# Interface swaps in a minibinder against EAF5

The target is chromatin modification-related protein EAF5 from Zygosaccharomyces.

Target sequence: MIPQVSELVVLQTIYLLLQNGESVKVSLVKLTNEIRNSVLVRQLSTGEPPLDINDILSIVKRVLPNQRISLVDGQLSFPHLQLNELKQEIQSRRQTLQNSQLQVIRQLEEQILHPRKVDPKREKLLQLYRDTVLNKLNKSHTLDQLYAQVPQDTSVTKCHIALDSIKNDTPSSVHELQLTLQLAICNAKACTRTGSKEWQLCTQAQIDLDETVQFMRRALE

Starting binder sequence: NEDEEYFREALRRLKERLRELEEIFGGGSPEDREVGREIIRGFRREFRKIREEYRDDPEEGRKELDFLLRMLEVLLEIVADKFAERR

Computed backbone of the complex, before any changes:
Amino acid sequence: MIPQVSELVVLQTIYLLLQNGESVKVSLVKLTNEIRNSVLVRQLSTGEPPLDINDILSIVKRVLPNQRISLVDGQLSFPHLQLNELKQEIQSRRQTLQNSQLQVIRQLEEQILHPRKVDPKREKLLQLYRDTVLNKLNKSHTLDQLYAQVPQDTSVTKCHIALDSIKNDTPSSVHELQLTLQLAICNAKACTRTGSKEWQLCTQAQIDLDETVQFMRRALE
Amino acid sequence: NEDEEYFREALRRLKERLRELEEIFGGGSPEDREVGREIIRGFRREFRKIREEYRDDPEEGRKELDFLLRMLEVLLEIVADKFAERR
Repeated sequence: MIPQVSELVVLQTIYLLLQNGESVKVSLVKLTNEIRNSVLVRQLSTGEPPLDINDILSIVKRVLPNQRISLVDGQLSFPHLQLNELKQEIQSRRQTLQNSQLQVIRQLEEQILHPRKVDPKREKLLQLYRDTVLNKLNKSHTLDQLYAQVPQDTSVTKCHIALDSIKNDTPSSVHELQLTLQLAICNAKACTRTGSKEWQLCTQAQIDLDETVQFMRRALE
Repeated sequence: NEDEEYFREALRRLKERLRELEEIFGGGSPEDREVGREIIRGFRREFRKIREEYRDDPEEGRKELDFLLRMLEVLLEIVADKFAERR
């Protein structure tokens, strides 16, 4: 996917999430999840690795360089962003793209503005699955031990925030759970020295996560 | 003993629920039956991993087995509702 398309996709998704919500904050996990779940984004990315949460964060920083972007408790804050100015930026960028590329923008609008209703039984199943995955990842005390080593008093420490969100919030999908856990593990891994015992534990947690996510993917479709 | 009795009852419940799930998917299309087989195989594989762990750590094995059974029971309700709606 070319940078101009990925930048517009990120801006459009932020706009839609802010327009649909009542705050100036956007969940980084929700932002990443909406982009990755777009069928047209996946088609435009054929033959490339999917954008991960760090890729999305890099794009956010690149397209909104004049904002003092903060990430607290997994929430991106844009304290000086005006929705009308963001809309105008999006419109300006749309003029440089082909109509086939602009179809992704319409799909994102439908996906975000008209979400599927939540089935209480499906929500319960996702809670149970979350608890199952967390229990498996913590069997050797890996994830909790890694969080205990991460500085919690810094504004840039993202690992602590993501873990608390995972333990207390019901994910909306298996994909969202996977992205949230990937964030927690990646942030913990970034606080470790490459090749250390802690680094190896984070690497093993990534492998364990990949093994457990596929079990229920088909069942929840 | 108490741990062995719990495990035996959990296995009985698992087999019963998987049979019900197979019957529901069996009433659907060939694609539905394939999906059902993949899910059932996944639950059986997870149970085998838990059985091995149960021998070494019954407290953790019991916890994991409870999660597995509860997930299967909720999934069965969801699948049953979906197939009833397709009439």

Every structure and binding outcome here comes from computation, not from experiment.

## Binder helices 2 and 3 against the target helices

The swap p.Val74Leu outperforms the starting design in silico. On binder helix 3, Val74 rests against target Lys124 and Leu125. Leucine keeps these partners and also reaches target Lys121, so the benefit plausibly comes from covering more of the hydrocarbon portion of the lysines. Nearby, binder Glu77 gains a salt bridge to target Lys121, while binder Glu53 loses its packing against target Lys139. This mutant becomes the baseline, the design on which further swaps are made and against which they are judged.

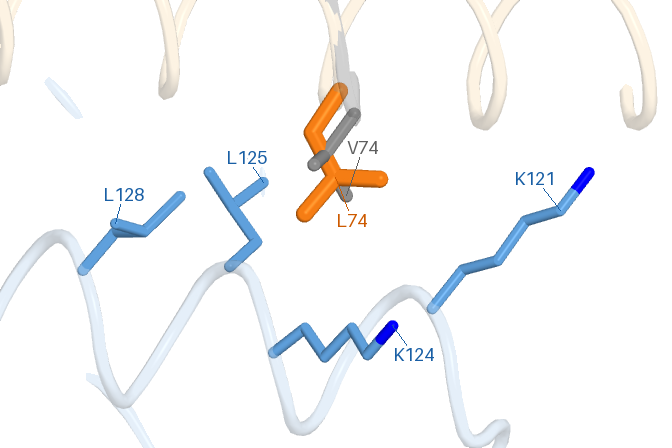
The p.Val74Leu swap, with the old side chain in gray, the new one in orange, and target Lys121, Lys124, Leu125 and Leu128 in blue. Here and below, any dashes link polar atoms that lie close in one sampled model; the text counts only contacts that most of the models share.

For p.Ile39Ala, p.Arg45Tyr and p.Arg70Glu together, the predicted effect is positive. On helix 2, Ile39 sits against target Ala219, whereas alanine only grazes that residue and Phe215. Binder Phe25 and Val35 now meet Ala219 instead. Position 45 has no persistent partner before or after, and position 70 stays against target Leu128. Binder Glu64 trades its salt bridge with target Lys139 for a hydrogen bond to Asn135, displacing those from binder Glu60 and Lys63. A smaller residue at 39 may let its neighbors approach, and removing arginines may suit a lysine-rich surface, but no swap can be credited alone. All three enter the baseline.

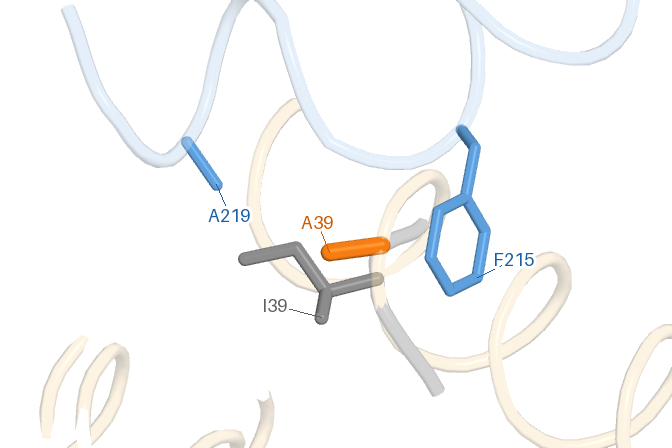
The p.Ile39Ala swap beside target Phe215 and Ala219.

A mutant carrying p.Phe25Val, p.Glu38Phe and p.Glu70Trp comes out far behind in the prediction. It cannot be placed reliably on the target, so only the old contacts are informative. In the baseline, Phe25 of helix 1 touches target Ala219, Glu38 of helix 2 forms a salt bridge with target Arg218, and Glu70 lies against target Leu128. The lost charge pair, the shorter reach of valine or the bulk of tryptophan could each contribute. The baseline is unchanged.

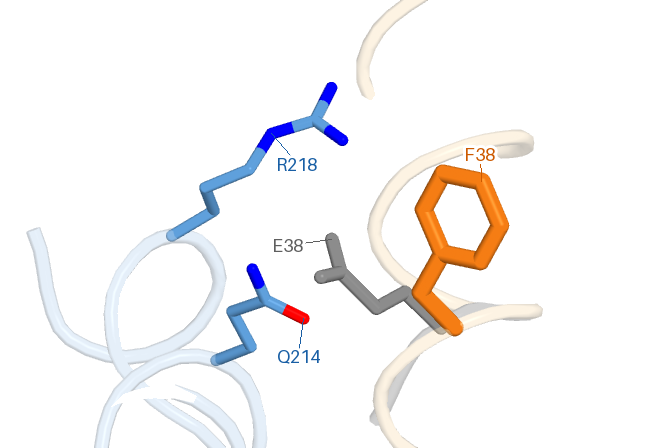
The p.Glu38Phe swap, superposed on the baseline pose, with target Gln214 and Arg218.

With p.Val35Ser, p.Phe43Leu and p.Glu64Asn, the design is expected to be a much weaker binder. On helix 2, Ser35 retains valine's contact with target Arg218 but loses Ala219, and Leu43 retains phenylalanine's contact with target Phe215 but loses Met216. Asn64 preserves the hydrogen bond to target Asn135. Binder Met71 and Leu74 also slip away from target Met216 and Lys121, respectively. New hydrogen bonds from binder Tyr45 and Glu60 apparently do not compensate for the thinner nonpolar packing, and the swaps are discarded.

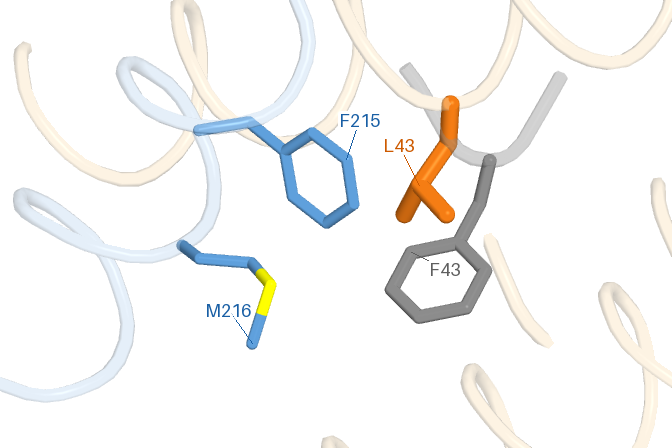
The p.Phe43Leu swap next to target Phe215 and Met216.

The combination of p.Glu46Tyr, p.Glu64Asp and p.Leu74Lys underperforms by a wide margin in silico. No dependable model of the complex emerges. In the baseline, Glu46 pairs with target Lys136 and leans on Phe215, Glu64 hydrogen-bonds to target Asn135, and Leu74 lies among target Lys121, Lys124 and Leu125. A lysine at 74 would bring positive charge close to those target lysines, a plausible liability that cannot be separated from the other swaps. None is kept.

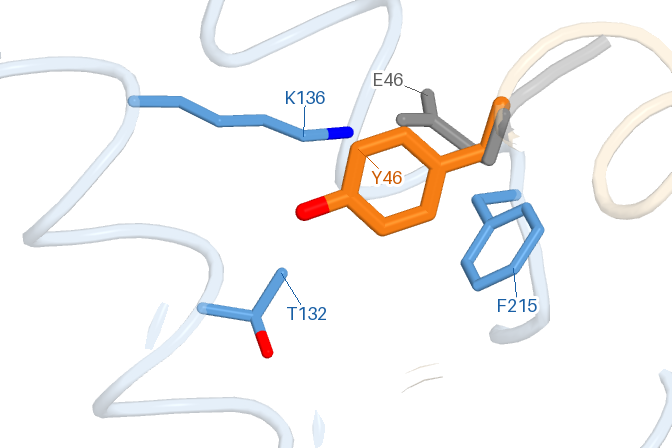
The p.Glu46Tyr swap, overlaid on the baseline pose, with target Thr132, Lys136 and Phe215.

When p.Phe43Met, p.Glu70Ala and p.Asp81Arg are combined, the predicted effect is strongly negative. The binding arrangement is uncertain, so any explanation rests on the baseline. Methionine removes the ring that meets target Phe215 and Met216, and alanine offers less surface to target Leu128. Arginine reverses the charge of binder Asp81 on helix 3, which could turn a salt bridge with target Lys121 into repulsion. The baseline stands.

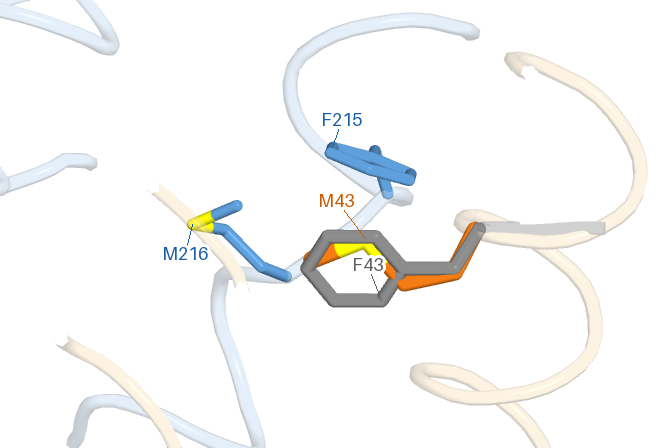
The p.Phe43Met swap, placed on the baseline pose, with target Phe215 and Met216.

## Binder helix 1 and the region around target Arg218 and Leu125

The single swap p.Lys15Glu comes out about level in the prediction. Position 15 lies on binder helix 1, where neither lysine nor glutamate makes a lasting contact with the target. That separation probably explains why a full charge reversal matters so little. The baseline keeps Lys15.

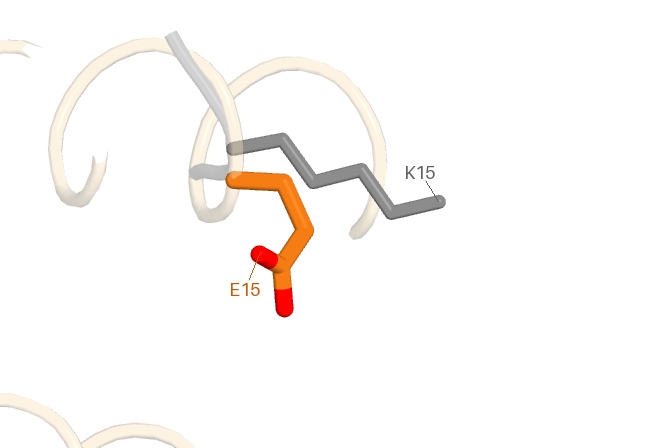
The p.Lys15Glu swap, with no target residue near enough to be drawn.

For p.Val35Ile, the predicted effect is roughly neutral. Isoleucine meets target Arg218 and Ala219 just as valine does, so its extra carbon finds no new partner. Binder Phe43 and Met71 lose touch with target Met216 at no evident net cost, which cautions against reading much into those particular contacts. Val35 is retained.

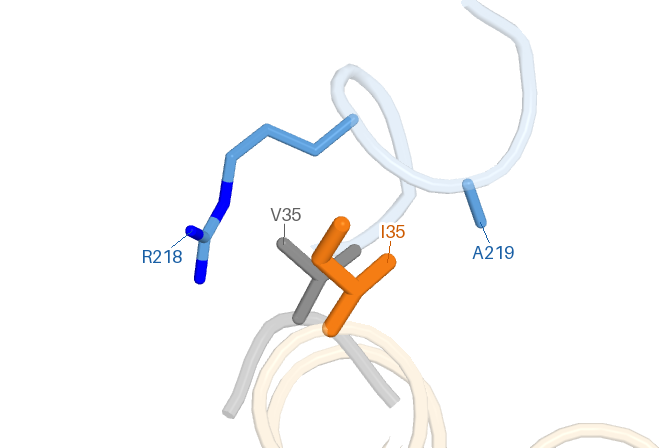
The p.Val35Ile swap beside target Arg218 and Ala219.

The mutant with p.Glu38Gly, p.Glu70Asp and p.Met71Trp is expected to be a far weaker binder. Its position on the target is unresolved. In the baseline, Met71 of helix 3 nestles among target Leu125, Leu128, Tyr129, Thr132 and Met216, a site that may accept a flexible chain more readily than a rigid indole. Glycine at 38 removes the salt bridge to target Arg218 and generally destabilizes helices, while aspartate at 70 shortens the side chain facing target Leu128. Any of these could matter, and none is carried forward.

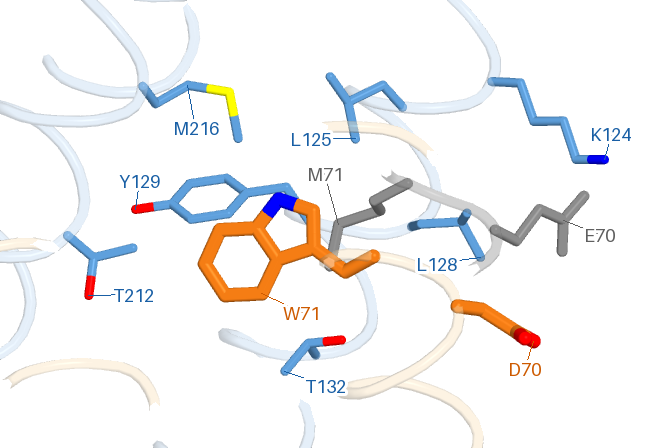
The p.Met71Trp and p.Glu70Asp swaps among target Lys124, Leu125, Leu128, Tyr129, Thr132, Thr212 and Met216.

Together, p.Glu38Val, p.Glu53Met and p.Glu77Arg leave the design far behind in the prediction. The modelled complex is too uncertain to supply new contacts. The swaps remove the acids that let binder Glu38 and Glu53 pair with target Arg218 and Lys139, and put arginine where binder Glu77 adjoins target Lys121. Poorer charge complementarity with this basic surface is a reasonable inference. The baseline stays as it is.

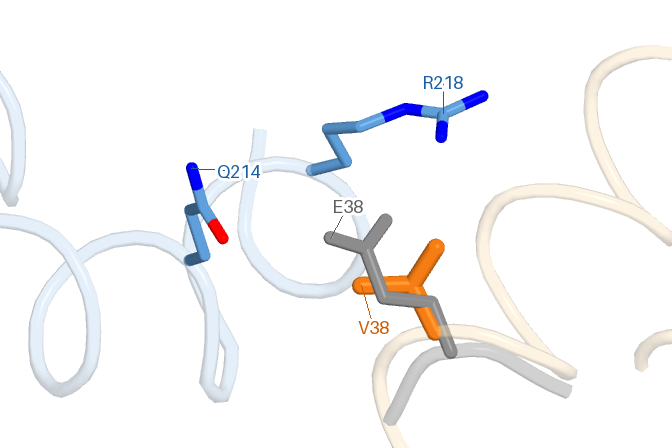
The p.Glu38Val swap, superposed on the baseline pose, with target Gln214 and Arg218.

## The nonpolar patch around target Phe215 and its polar rim

On its own, p.Leu75Phe underperforms in silico. Leu75, on binder helix 3, fits against target Leu125, Ala219 and Leu220. Phenylalanine keeps these and adds Met216, but binder Met71 loses that same target residue, and binder Glu77 no longer rests against target Lys121. In this background the larger ring may make room for itself at its neighbors' expense. The swap is not adopted here.

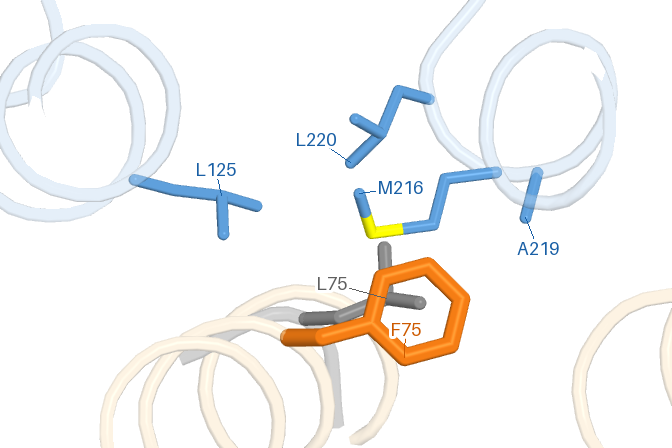
The p.Leu75Phe swap among target Leu125, Met216, Ala219 and Leu220.

The p.Glu46Met mutant is expected to be a stronger binder. Glu46, on helix 2, forms a salt bridge with target Lys136 and touches Phe215. Methionine gives up the charge pair and lies against both Thr212 and Phe215 of the target. Its binder neighbor Tyr45 now hydrogen-bonds to target Asp208 and settles against Asp208 and Glu211. Some contacts disappear, including the salt bridge from binder Glu53 to target Lys139. The gain belongs to this single swap, and it suggests that a flexible nonpolar chain suits the surface beside Phe215 better than a carboxylate does. Met46 joins the baseline.

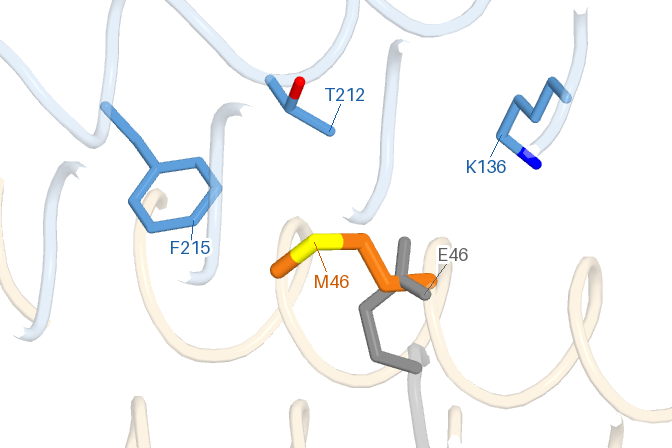
The p.Glu46Met swap with target Lys136, Thr212 and Phe215.

For p.Glu31Asp, p.Glu38Lys and p.Leu75Phe, the predicted effect is large and negative. On helix 2, Asp31 loses the glancing contact that glutamate makes with target Arg218. Lys38 gives up both packing and a salt bridge with that arginine and merely brushes target Phe215. Phe75 adds target Met216 and Leu220 to leucine's contacts with Leu125 and Ala219, while binder Lys49 and Phe67 part from target Gln204 and Leu128. Charge reversal beside Arg218 is a likely contributor, although it is not tested alone. The swaps are dropped.

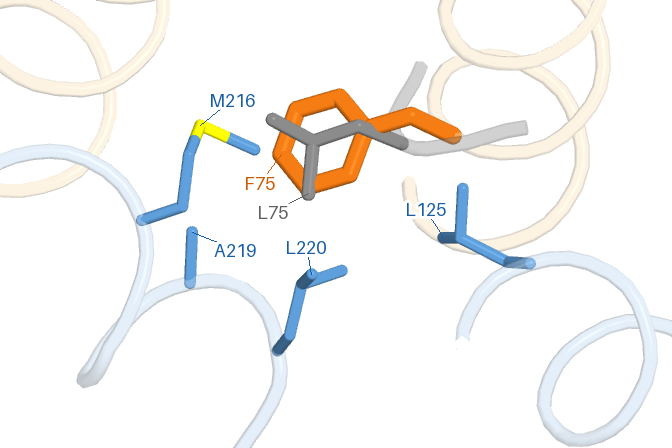
The p.Leu75Phe swap in this triple mutant, with target Leu125, Met216, Ala219 and Leu220.

A mutant combining p.Glu60Asn, p.Glu64Leu and p.Leu75Phe comes out ahead in the prediction. Near the start of helix 3, Glu60 has no stable partner, whereas Asn60 hydrogen-bonds to target Asn135 and lies against Lys139. Leu64 loses glutamate's hydrogen bond to Asn135 but stays in contact with it. Phe75 keeps target Leu125 and Ala219 and extends to Phe215, Met216 and Leu220. Binder Asp57, in the adjoining loop, gains a salt bridge to target Lys139, and binder Glu53 is no longer close to the like charge of target Asp208.

Because p.Leu75Phe alone is unfavorable in an earlier baseline, the reorganized rim may either outweigh a cost of the ring or help it to seat differently. The comparison cannot distinguish these readings. All three swaps pass into the baseline.

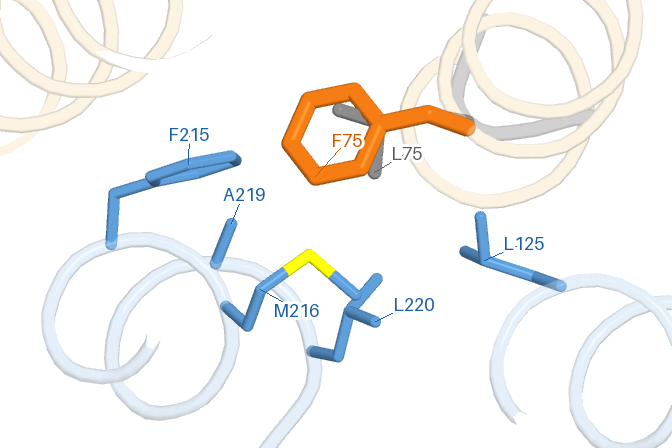
The p.Leu75Phe swap with target Leu125, Phe215, Met216, Ala219 and Leu220.

With p.Tyr45Lys, p.Leu64Gln and p.Glu70Val, the design underperforms in silico. The binder adopts a different placement on the target. Tyr45 hydrogen-bonds to target Asp208 and covers Asp208, Glu211 and Thr212, whereas Lys45 bonds to the backbone of target Glu221. Gln64 and Val70 do not maintain their predecessors' contacts with target Asn135 and Leu128. Since the whole binder shifts, these losses could be causes or consequences of the move. The baseline is retained.

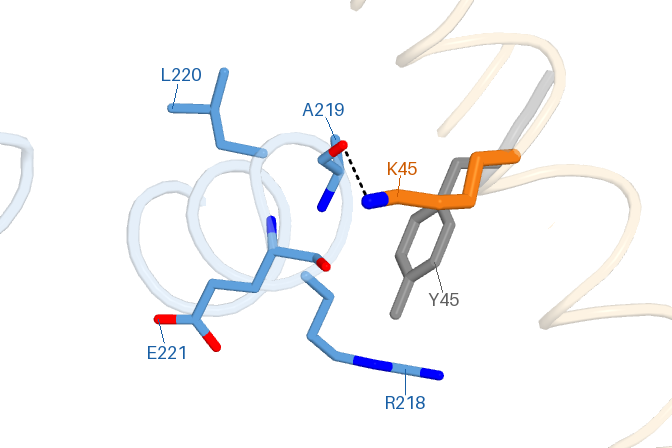
The p.Tyr45Lys swap, with the baseline binder overlaid on the new pose, beside target Arg218, Ala219, Leu220 and Glu221.

## The whole interface

The best design carries p.Ile39Ala, p.Arg45Tyr, p.Glu46Met, p.Glu60Asn, p.Glu64Leu, p.Arg70Glu, p.Val74Leu and p.Leu75Phe. It is expected to be a much stronger binder than the starting design, and its interface is modelled with confidence.

Final binder sequence: NEDEEYFREALRRLKERLRELEEIFGGGSPEDREVGREAIRGFRYMFRKIREEYRDDPENGRKLLDFLLEMLELFLEIVADKFAERR

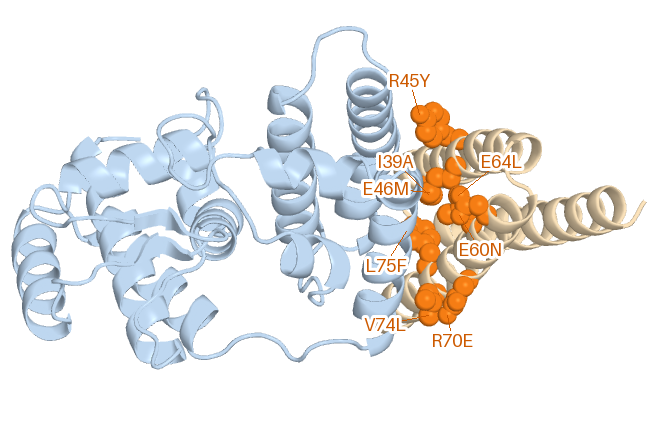
The whole final complex, with the target in pale blue, the binder in pale orange and side chains that differ from the start as orange spheres.

The predictions favor a nonpolar center built from two binder helices. On helix 3, Phe67, Met71, Leu74, Phe75 and Ile78 cover the target surface around Leu125, Leu128 and Leu220. On helix 2, Val35, a small Ala39, Phe43 and Met46 cover the surface around target Phe215 and Ala219. The clearest evidence, from single swaps, supports leucine over valine at 74 and methionine over glutamate at 46. Position 35 accepts valine or isoleucine, while phenylalanine at 75 is favored only in the company of Met46, Asn60 and Leu64.

Around this center, the predictions favor acids facing the target's basic residues: binder Glu38 with target Arg218, binder Asp57 with target Lys139, and binder Asp81 with target Lys121. Neutral hydrogen-bonding side chains complete the rim, with binder Tyr45 at target Asp208 and binder Asn60 at target Asn135.

The changes to avoid are inferred from combined swaps and are therefore less certain. The predictions disfavor mutants that replace Glu38, remove the ring at 43, put tryptophan at 71, or introduce positive charge at binder positions 74, 77 or 81, opposite target Lys121.